The surface that the binder covers on shikimate kinase, an enzyme of the shikimate pathway, mixes charge with grease. Helices supply most of it and neighbouring loops the rest, so basic and acidic side chains lie close to an exposed tryptophan and a proline. All structures and binding effects described here are computed, not measured.

Target, shikimate kinase from Alkalibacterium: MTNILLIGLTGSGKTTVGQALSEQLNLTFTDMDAYIEERAGQRIPVLFEKGENHFRELESKACRELAQQSGQVISTGGGAVVRQENHPWLKQDSFIIWLNRPVEQIARDIDTGHRPLLKDGVDRLYALYAKRKDLYAELADLVVDNSGSLEETLELILSQLPETLRKGDKR

The binder is a nanobody, and its residues are numbered sequentially along the chain shown, not by an antibody scheme.

Starting binder, the first parent sequence: QVQLVESGGGLVQAGGSLRLSCAASGFISSRGVVYWYRQAPGKEREWVAAIAIYTGRTEYADSVKGRFTISRDNAKNTVYLQMNSLKPEDTAVYYCYVYNNEDYWGQGTQVTVSA

In silico complex, binder last:
């Protein structure tokens, strides 16, 4: 049975939307970042201290491991699309949704999250979007604007999902 | 459980062709992806090409796109890498790789491209 993958920047709502979507579809929800941390026994910032390549190798391994399972809604890490070698696993028997939330809204939420967003942090968000938007667009089967309510986003997704995914794969 | 054996490497002049084979013994899941990687002396291992077992979908690194073709013969449980228009920078040990609940790497086959 096909997996549903949510891709997009950190802060785009993948976990929140993914949890709600999995509940409506009666599918298993998996957070890829949490999966990586559980398997590695360390938090992602600690893994990055060993080098970005070290984290990207663990991220690639998570892509392969999760692709062995079916019937999931997966909230991917925002960087899972970076290594082209991950693309065969991400595309294998999956329906990929780019959850596209305006960078300005992401930045605003961080700012209200108990400390001001530094100017470098905002610039980094825009730079990250610029680097990755074409990768997200290339991989996605569906692009969904997540600028509104959770219910609005879910309705957009559910109205455009293939019928087989809405009923779950019985075979 | 899965063993991978590469073959077909050798010495070839620039512009030439080689076909590598990766014969698998054991079960490979229909959801599996078979990769070719290569590693030149003093460099990190780099991805070259991949083929998804179920869909037949192929992907290529930019450095080999248009020159290399990956394919599979499911009846023989074998994956091929056809390498055309070879360049000296293609010189490396080539490894096939599959993930099937664990990482499985072949022993590698040497490809040497002389000027």
């Amino acid at each position: 049975m096909t997996n549903i993958l949510l891709i997009g920047l950190t802060g785009s709502g993948k976990t929140t939307v993914g949890q709600a979507l999995s509940e409506q579809l009666n599918l298993t929800f998996t957070d890829m970042d949490a999966y990586i941390e559980e398997r590695a026994g360390q938090r992602i910032p600690v893994l990055f201290e060993k080098g970005e390549n070290h984290f990207r190798e663990l991220e690639s391994k998570a892509c392969r491991e999760l692709a062995q399972q079916s019937g999931q809604v997966i909230s991917t890490g925002g960087g899972a699309v970076v290594r082209q070698e991950n693309h065969p696993w991400l595309k294998q028997d999956s329906f990929i949704i780019w959850l596209n939330r305006p960078v300005e809204q992401i930045a605003r939420d961080i700012d209200t999250g108990h400390r001001p967003l530094l100017k470098d942090g905002v610039d980094r968000l825009y730079a990250l979007y610029a680097k990755r938007k074409d990768l997200y667009a290339e991989l996605a089967d569906l692009v969904v604007d997540n600028s509104g309510s959770l219910e609005e986003t879910l309705e957009l997704i559910l109205s455009q999902l293939p019928e087989t995914l809405r009923k779950g794969d019985k075979r | 459980q899965v063993q991978l054996v590469e073959s077909g490497g050798g010495l070839v002049q620039a512009g030439g062709s080689l076909r590598l084979s990766c014969a698998a013994s054991g079960f490979i899941s229909s959801r599996g992806v078979v990769y070719w990687y290569r590693q030149a002396p003093g460099k990190e291992r780099e991805w070259v090409a991949a083929i998804a077992i179920y869909t037949g979908r192929t992907e290529y690194a930019d450095s080999v796109k248009g020159r290399f073709t990956i394919s599979r013969d499911n009846a023989k449980n074998t994956v091929y890498l056809q390498m055309n228009s070879l360049k000296p920078e293609d010189t490396a040990v080539y490894y096939c790789y599959v993930y099937n609940n664990e990482d499985y790497w072949g022993q590698g086959t040497q490809v040497t491209v002389s000027a």

In the starting model, the binder's CDR1 reaches the target's Ala67, Gln69, Glu85, Pro88, Trp89 and Asp93. CDR2 lies over Pro88 and Lys91, and CDR3 meets Arg64, Glu65, Gln68 and Trp89. Two framework residues, Tyr37 and Trp47, add contacts at Gln84 and Glu85. Each variant below is compared with the parent sequence, meaning the best design so far.

## V33L + Y35W

Both replacements are in CDR1. Val33 packs against the target's Pro88 and Trp89. Tyr35 packs on Glu85 and Trp89, and hydrogen-bonds to Trp89 and to the backbone of Glu85.

Flag on V33L + Y35W: predicted affinity loss, and a large one. The parent sequence stays. The model settles on no dependable pose, so new contacts cannot be read. Both new side chains are bulkier, and crowding is a plausible cause, though the two effects are not separated.

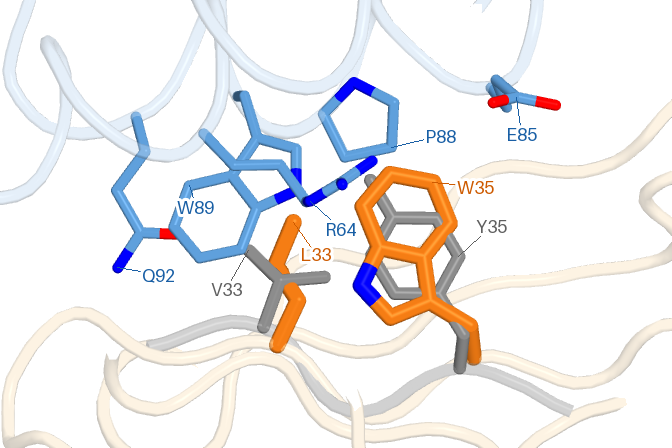
V33L and Y35W, drawn with the target's Arg64, Glu85, Pro88, Trp89 and Gln92; the old side chains are gray, the new ones orange and the target's residues blue. Each close-up shows one of several predicted models, with close polar atoms joined by dashes; the discussion ignores those that don't recur across predictions.

## A52I + N101G

Ala52, in CDR2, only grazes the target's Gln92. Asn101, in CDR3, has no steady contact with the target.

Log: mut=A52I + N101G vs ref=the parent sequence -> predicted better. Both replacements carry forward. Ile52 now packs on Pro88, Lys91 and Gln92, while Gly101 still touches nothing steadily. Elsewhere, Arg31 gains packing on Gln68 and Gln92, Tyr54 gains packing on Asp93, and Tyr97 loses its packing on Arg64. The larger hydrophobic side chain at 52 probably helps, but the pair is not tested apart.

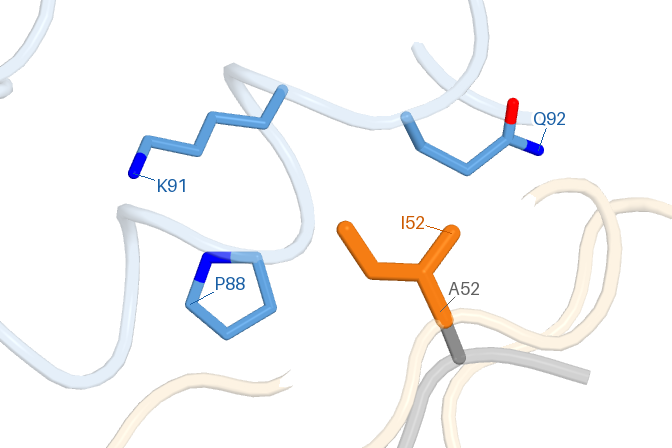
A52I beside the target's Pro88, Lys91 and Gln92.

## S30H + R31V

Ser30 makes no steady contact. Its CDR1 neighbour Arg31 is busy: it forms a salt bridge with the target's Asp93, hydrogen-bonds to the backbones of Ala67 and Gln69, and packs on Gln68, Gln92 and Asp93. Its own backbone also hydrogen-bonds to Gln92.

Grafting S30H + R31V onto the parent sequence is predicted to loosen its grip on the target severely. The parent sequence is kept. No reliable pose emerges. Valine has neither charge nor a polar side chain, so it cannot replace arginine's salt bridge or side-chain hydrogen bonds, which likely accounts for much of the loss.

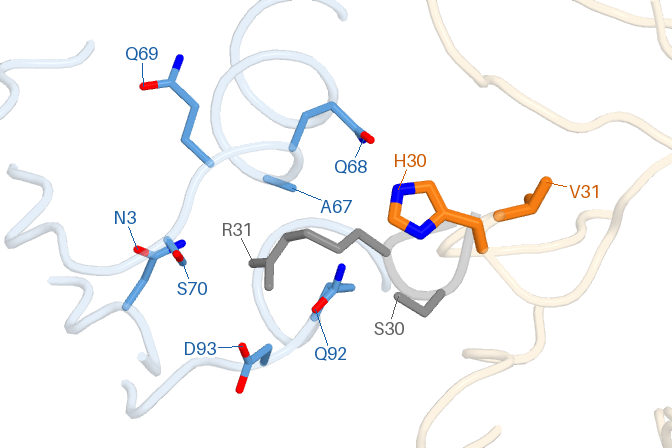
S30H and R31V, laid onto the parent's pose, near the target's Asn3, Ala67, Gln68, Gln69, Ser70, Gln92 and Asp93.

## R31K + E59S

Arg31 again gives up the contacts just described, this time to another basic residue. Glu59, in CDR2, packs on the target's Pro88 and Lys91 and forms a salt bridge with Lys91, although it also sits near the like-charged Glu138.

Engagement of the target by the R31K + E59S variant is predicted to wane sharply. Neither replacement is adopted. The model gives no trustworthy pose. Lysine keeps the positive charge but has fewer hydrogen-bonding groups than arginine, and serine cannot form the salt bridge with Lys91. Either change could contribute.

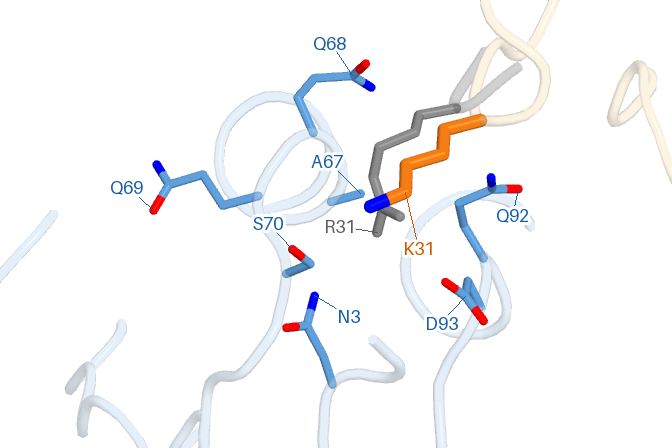
R31K near the target's Asn3, Ala67, Gln68, Gln69, Ser70, Gln92 and Asp93.

## R31H + Y35W

Two CDR1 positions change together. Arg31 holds the same contacts around Asp93, and Tyr35 hydrogen-bonds to Trp89 and the Glu85 backbone while packing on Glu85, Pro88 and Trp89.

Flag on R31H + Y35W: predicted affinity loss, again large. The parent sequence remains in place. With no dependable pose, the new contacts stay unknown. Histidine is shorter than arginine and often uncharged, so a weaker link to Asp93 is a reasonable inference, but the tryptophan may be just as much to blame.

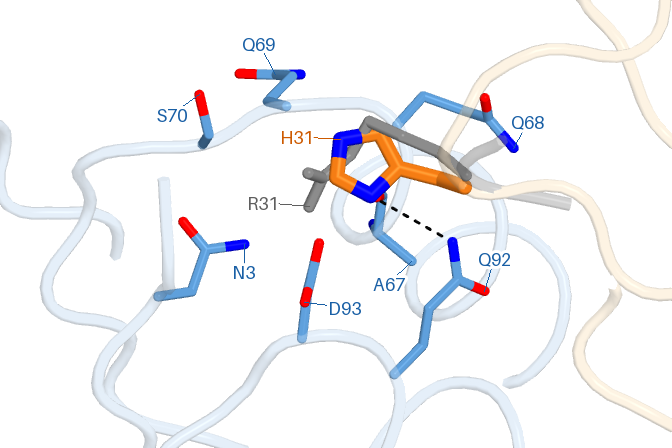
R31H near the target's Asn3, Ala67, Gln68, Gln69, Ser70, Gln92 and Asp93.

## Y97E + D103V

Both CDR3 residues face the target's Arg64. Tyr97 makes only marginal contact with it, whereas Asp103 forms a salt bridge.

Log: mut=Y97E + D103V vs ref=the parent sequence -> predicted far worse. The parent sequence does not change. The pose is not reliable. Valine is uncharged and cannot pair with Arg64, which probably matters. The new acid at 97 evidently does not make up for it, and its own effect is not isolated.

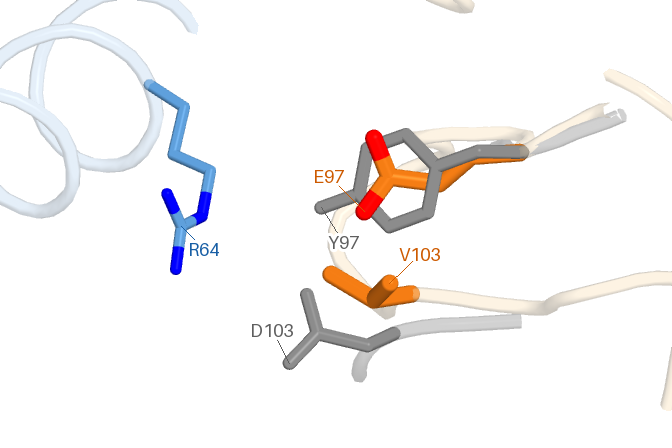
Y97E and D103V, laid onto the parent's pose, with the target's Arg64.

## Y54R

This single replacement is in CDR2, where Tyr54 packs on the target's Asp93.

Grafting Y54R onto the parent sequence is predicted to improve its grip on the target. Arg54 joins the parent sequence. It keeps the packing on Asp93 and adds a salt bridge, while Arg31 loses its packing on Gln92. Opposite charges meeting at Asp93 are the likely reason, and since nothing else changes, the gain belongs to this replacement.

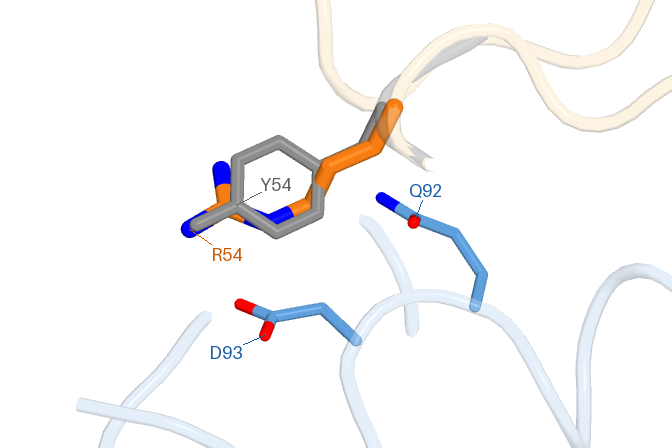
Y54R beside the target's Gln92 and Asp93.

## Y35R

Another single replacement returns to CDR1. Tyr35 hydrogen-bonds to Trp89 and to the Glu85 backbone, and packs on Pro88 and Trp89.

Engagement of the target by the Y35R variant is predicted to wane sharply. The parent sequence holds. No confident placement results, so the contacts cannot say why. A long, charged side chain may simply suit the area around Pro88 and Trp89 poorly. Here the loss can be assigned to position 35 alone.

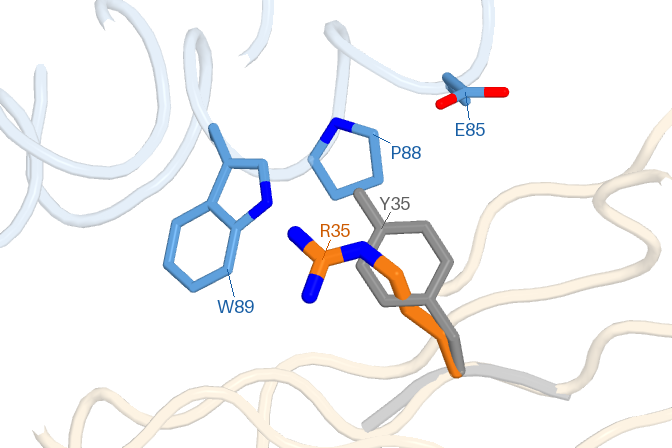
Y35R, laid onto the parent's pose, near the target's Glu85, Pro88 and Trp89.

## Y35L + A50V + Y97Q + G101S

Tyr35 has the contacts just listed. Ala50, in CDR2, packs on the target's Pro88, Tyr97 grazes Arg64, and Gly101 has no steady contact.

Flag on Y35L + A50V + Y97Q + G101S: predicted affinity loss, and a large one. All four replacements are dropped. The model offers no reliable pose. Leucine cannot hydrogen-bond through its side chain as Tyr35 does, which may contribute, but four simultaneous changes leave the cause open.

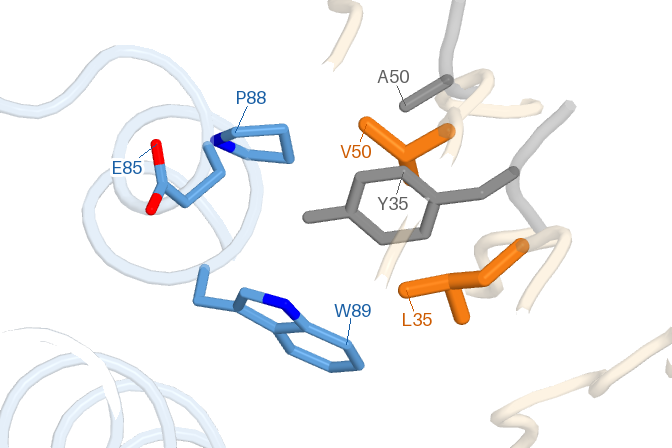
Y35L and A50V near the target's Glu85, Pro88 and Trp89.

## Y35H + R57G

Tyr35 still bonds to Trp89 and the Glu85 backbone and packs on Pro88 and Trp89. Arg57, in CDR2, sits close to the target's Lys91, which carries the same charge.

Log: mut=Y35H + R57G vs ref=the parent sequence -> predicted better. Both replacements carry forward. His35 keeps the hydrogen bond and packing at Trp89 but loses the others, and Gly57 makes no steady contact. The backbone of the binder's Asp62 gains a hydrogen bond to Gln84. These contacts do not clearly explain the gain, nor do they show which replacement matters.

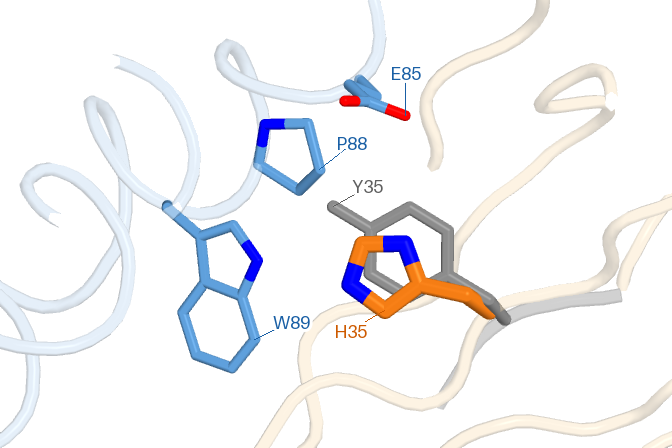
Y35H near the target's Glu85, Pro88 and Trp89.

## Y99F + D103T

Both positions are in CDR3. Tyr99 packs on the target's Arg64, Glu65, Gln68 and Trp89, and Asp103 forms its salt bridge with Arg64.

Grafting Y99F + D103T onto the parent sequence is predicted to loosen its grip on the target. The parent sequence stays. Phe99 packs on the same four residues, but Thr103 barely meets Arg64. The lost charge pair at 103 is the likelier cause, since the packing at 99 survives.

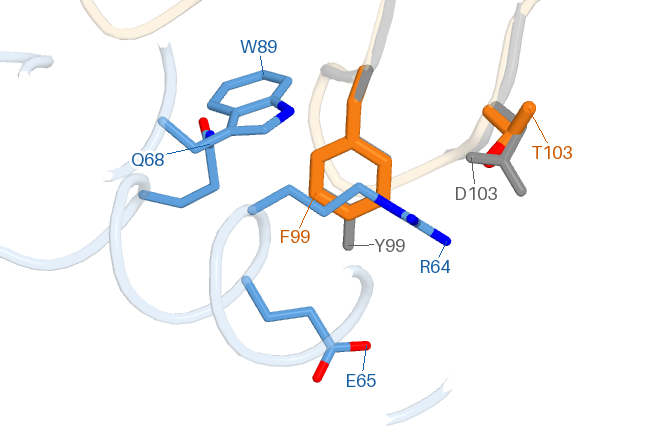
Y99F and D103T near the target's Arg64, Glu65, Gln68 and Trp89.

## V33F + Y99F

Val33 packs on the target's Pro88 and Trp89, while Tyr99 covers Arg64, Glu65, Gln68 and Trp89.

Engagement of the target by the V33F + Y99F variant is predicted to wane sharply. Neither replacement is kept. No dependable pose is found. Phe99 held its packing in the previous variant, so suspicion falls on the much larger side chain at 33, though this pair does not prove it.

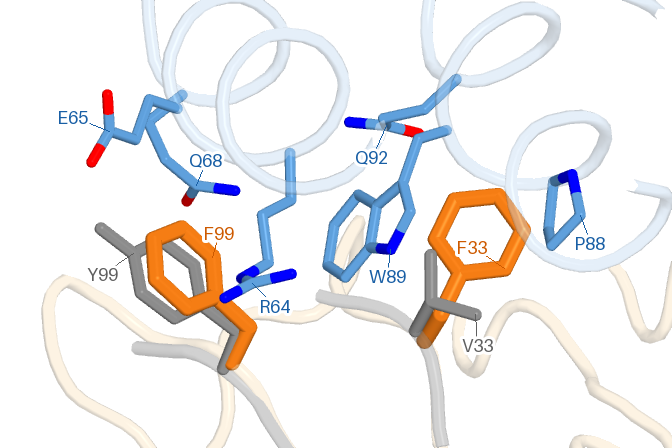
V33F and Y99F, laid onto the parent's pose, near the target's Arg64, Glu65, Gln68, Pro88, Trp89 and Gln92.

## V34M + H35Y + I53V + T55N

Only His35 touches the target, with a hydrogen bond to Trp89 and packing on it. Val34, Ile53 and Thr55 make no steady contact.

Flag on V34M + H35Y + I53V + T55N: predicted affinity loss. The parent sequence is unchanged. Tyr35 recovers its bond to the Glu85 backbone and its packing on Glu85, yet Glu59 loses packing on Lys91 and Asp62 loses its backbone bond to Gln84. Those losses may outweigh the gains, but the contacts do not settle the matter.

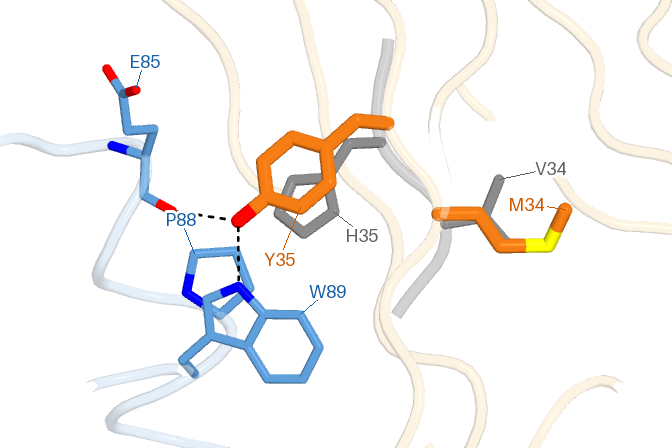
V34M and H35Y near the target's Glu85, Pro88 and Trp89.

## S30V + H35Y + I52T + Y99F

Ser30 grazes the target's Gln92, His35 bonds to and packs on Trp89, Ile52 packs on Pro88, and Tyr99 keeps its four-residue packing.

Log: mut=S30V + H35Y + I52T + Y99F vs ref=the parent sequence -> predicted far worse. The parent sequence stands. Val30 loses steady contact, Tyr35 regains its Glu85 contacts, and Phe99 packs as Tyr99 did. Thr52 only brushes Pro88 and Gln92. Being smaller and more polar than isoleucine, it probably gives weaker hydrophobic cover, but its share of the loss is not isolated.

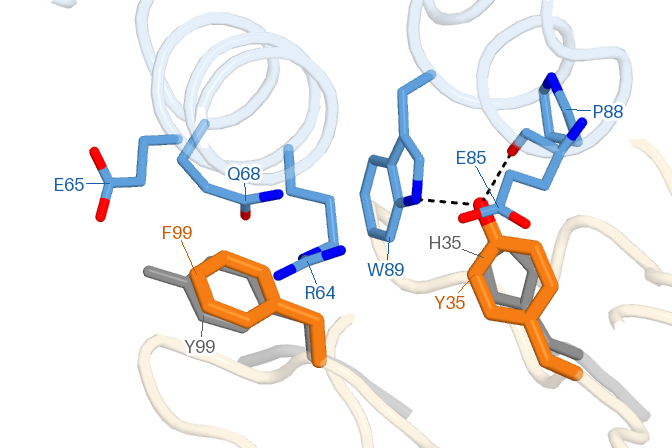
H35Y and Y99F near the target's Arg64, Glu65, Gln68, Glu85, Pro88 and Trp89.

## H35N + G56D + G57R + Y99F

His35 contacts Trp89, Tyr99 packs across Arg64, Glu65, Gln68 and Trp89, and the two CDR2 glycines touch nothing steadily.

Grafting H35N + G56D + G57R + Y99F onto the parent sequence is predicted to improve its grip on the target. All four replacements carry forward. Asn35 barely meets Pro88 and Trp89, Asp56 makes no steady contact, Arg57 again lies near like-charged Lys91, and Phe99 keeps the full packing. Ile52 also packs on Lys91 and Gln92, and Tyr97 on Arg64. This added packing may help, but no single replacement can claim the gain.

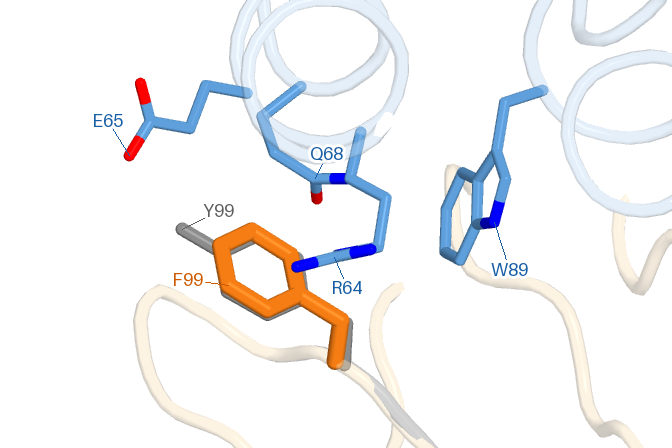
Y99F near the target's Arg64, Glu65, Gln68 and Trp89.

## R31T + I52Q + R54H + D103Y

Arg31 and Arg54 both form salt bridges with the target's Asp93, and Arg31 also bonds to the backbones of Ala67 and Gln69. Ile52 packs on Pro88, Lys91 and Gln92, and Asp103 pairs with Arg64.

Engagement of the target by the R31T + I52Q + R54H + D103Y variant is predicted to wane sharply. The parent sequence stays. No reliable pose appears. Threonine and tyrosine are uncharged, so the salt bridges made by Arg31 and Asp103 cannot survive, a likely part of the loss.

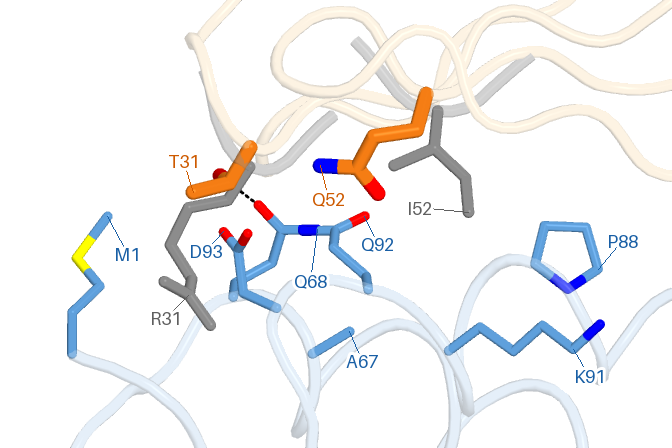
R31T and I52Q near the target's Met1, Ala67, Gln68, Pro88, Lys91, Gln92 and Asp93.

## The best design

The best design overall is the H35N + G56D + G57R + Y99F variant, which also carries A52I, Y54R and N101G. It is predicted to bind far better than the starting binder, and its modelled interface is confident.

Final binder: QVQLVESGGGLVQAGGSLRLSCAASGFISSRGVVNWYRQAPGKEREWVAAIIIRTDRTEYADSVKGRFTISRDNAKNTVYLQMNSLKPEDTAVYYCYVFNGEDYWGQGTQVTVSA

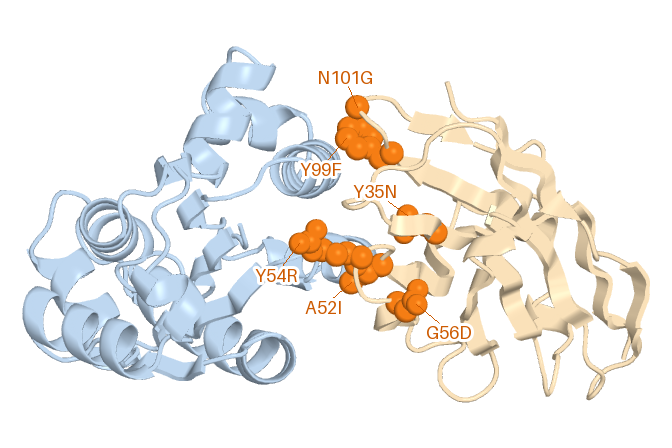
The whole modelled complex, with the target in pale blue, the binder in pale orange, and side chains that differ from the start as orange spheres.

## What this target wants from a binder

The predictions favor matching charge at both ends of the site. Near the target's Asp93, they favor arginine at 31 and 54. Valine, lysine, histidine and threonine at 31 all appear in variants with large predicted losses, always alongside other changes, while the gain from Arg54 is isolated. Near Arg64, they favor aspartate at 103: valine, threonine and tyrosine all accompany losses. Glutamate at 59 pairs with Lys91, though its one replacement came with a change at 31.

Between these ends, the predictions favor fitted hydrophobic contact with Pro88 and Trp89. Valine suits 33, where leucine and phenylalanine both appear in failing variants. Isoleucine looks better at 52 than alanine, threonine or glutamine, again never tested alone. An aromatic ring at 99 supplies broad packing, and phenylalanine maintains it without tyrosine's hydroxyl.

Position 35 is subtler. Arginine there is clearly disfavored by itself, and tryptophan and leucine appear only in failing combinations. Histidine and then asparagine arrive with improvements, even though they make fewer contacts than tyrosine, so a longer contact list is not a sure guide. Position 57 gives no clear preference, since glycine and arginine each arrive with a gain.

The predictions therefore advise against giving up the charge pairs at 31, 54 and 103, enlarging 33, or placing a long charged side chain at 35.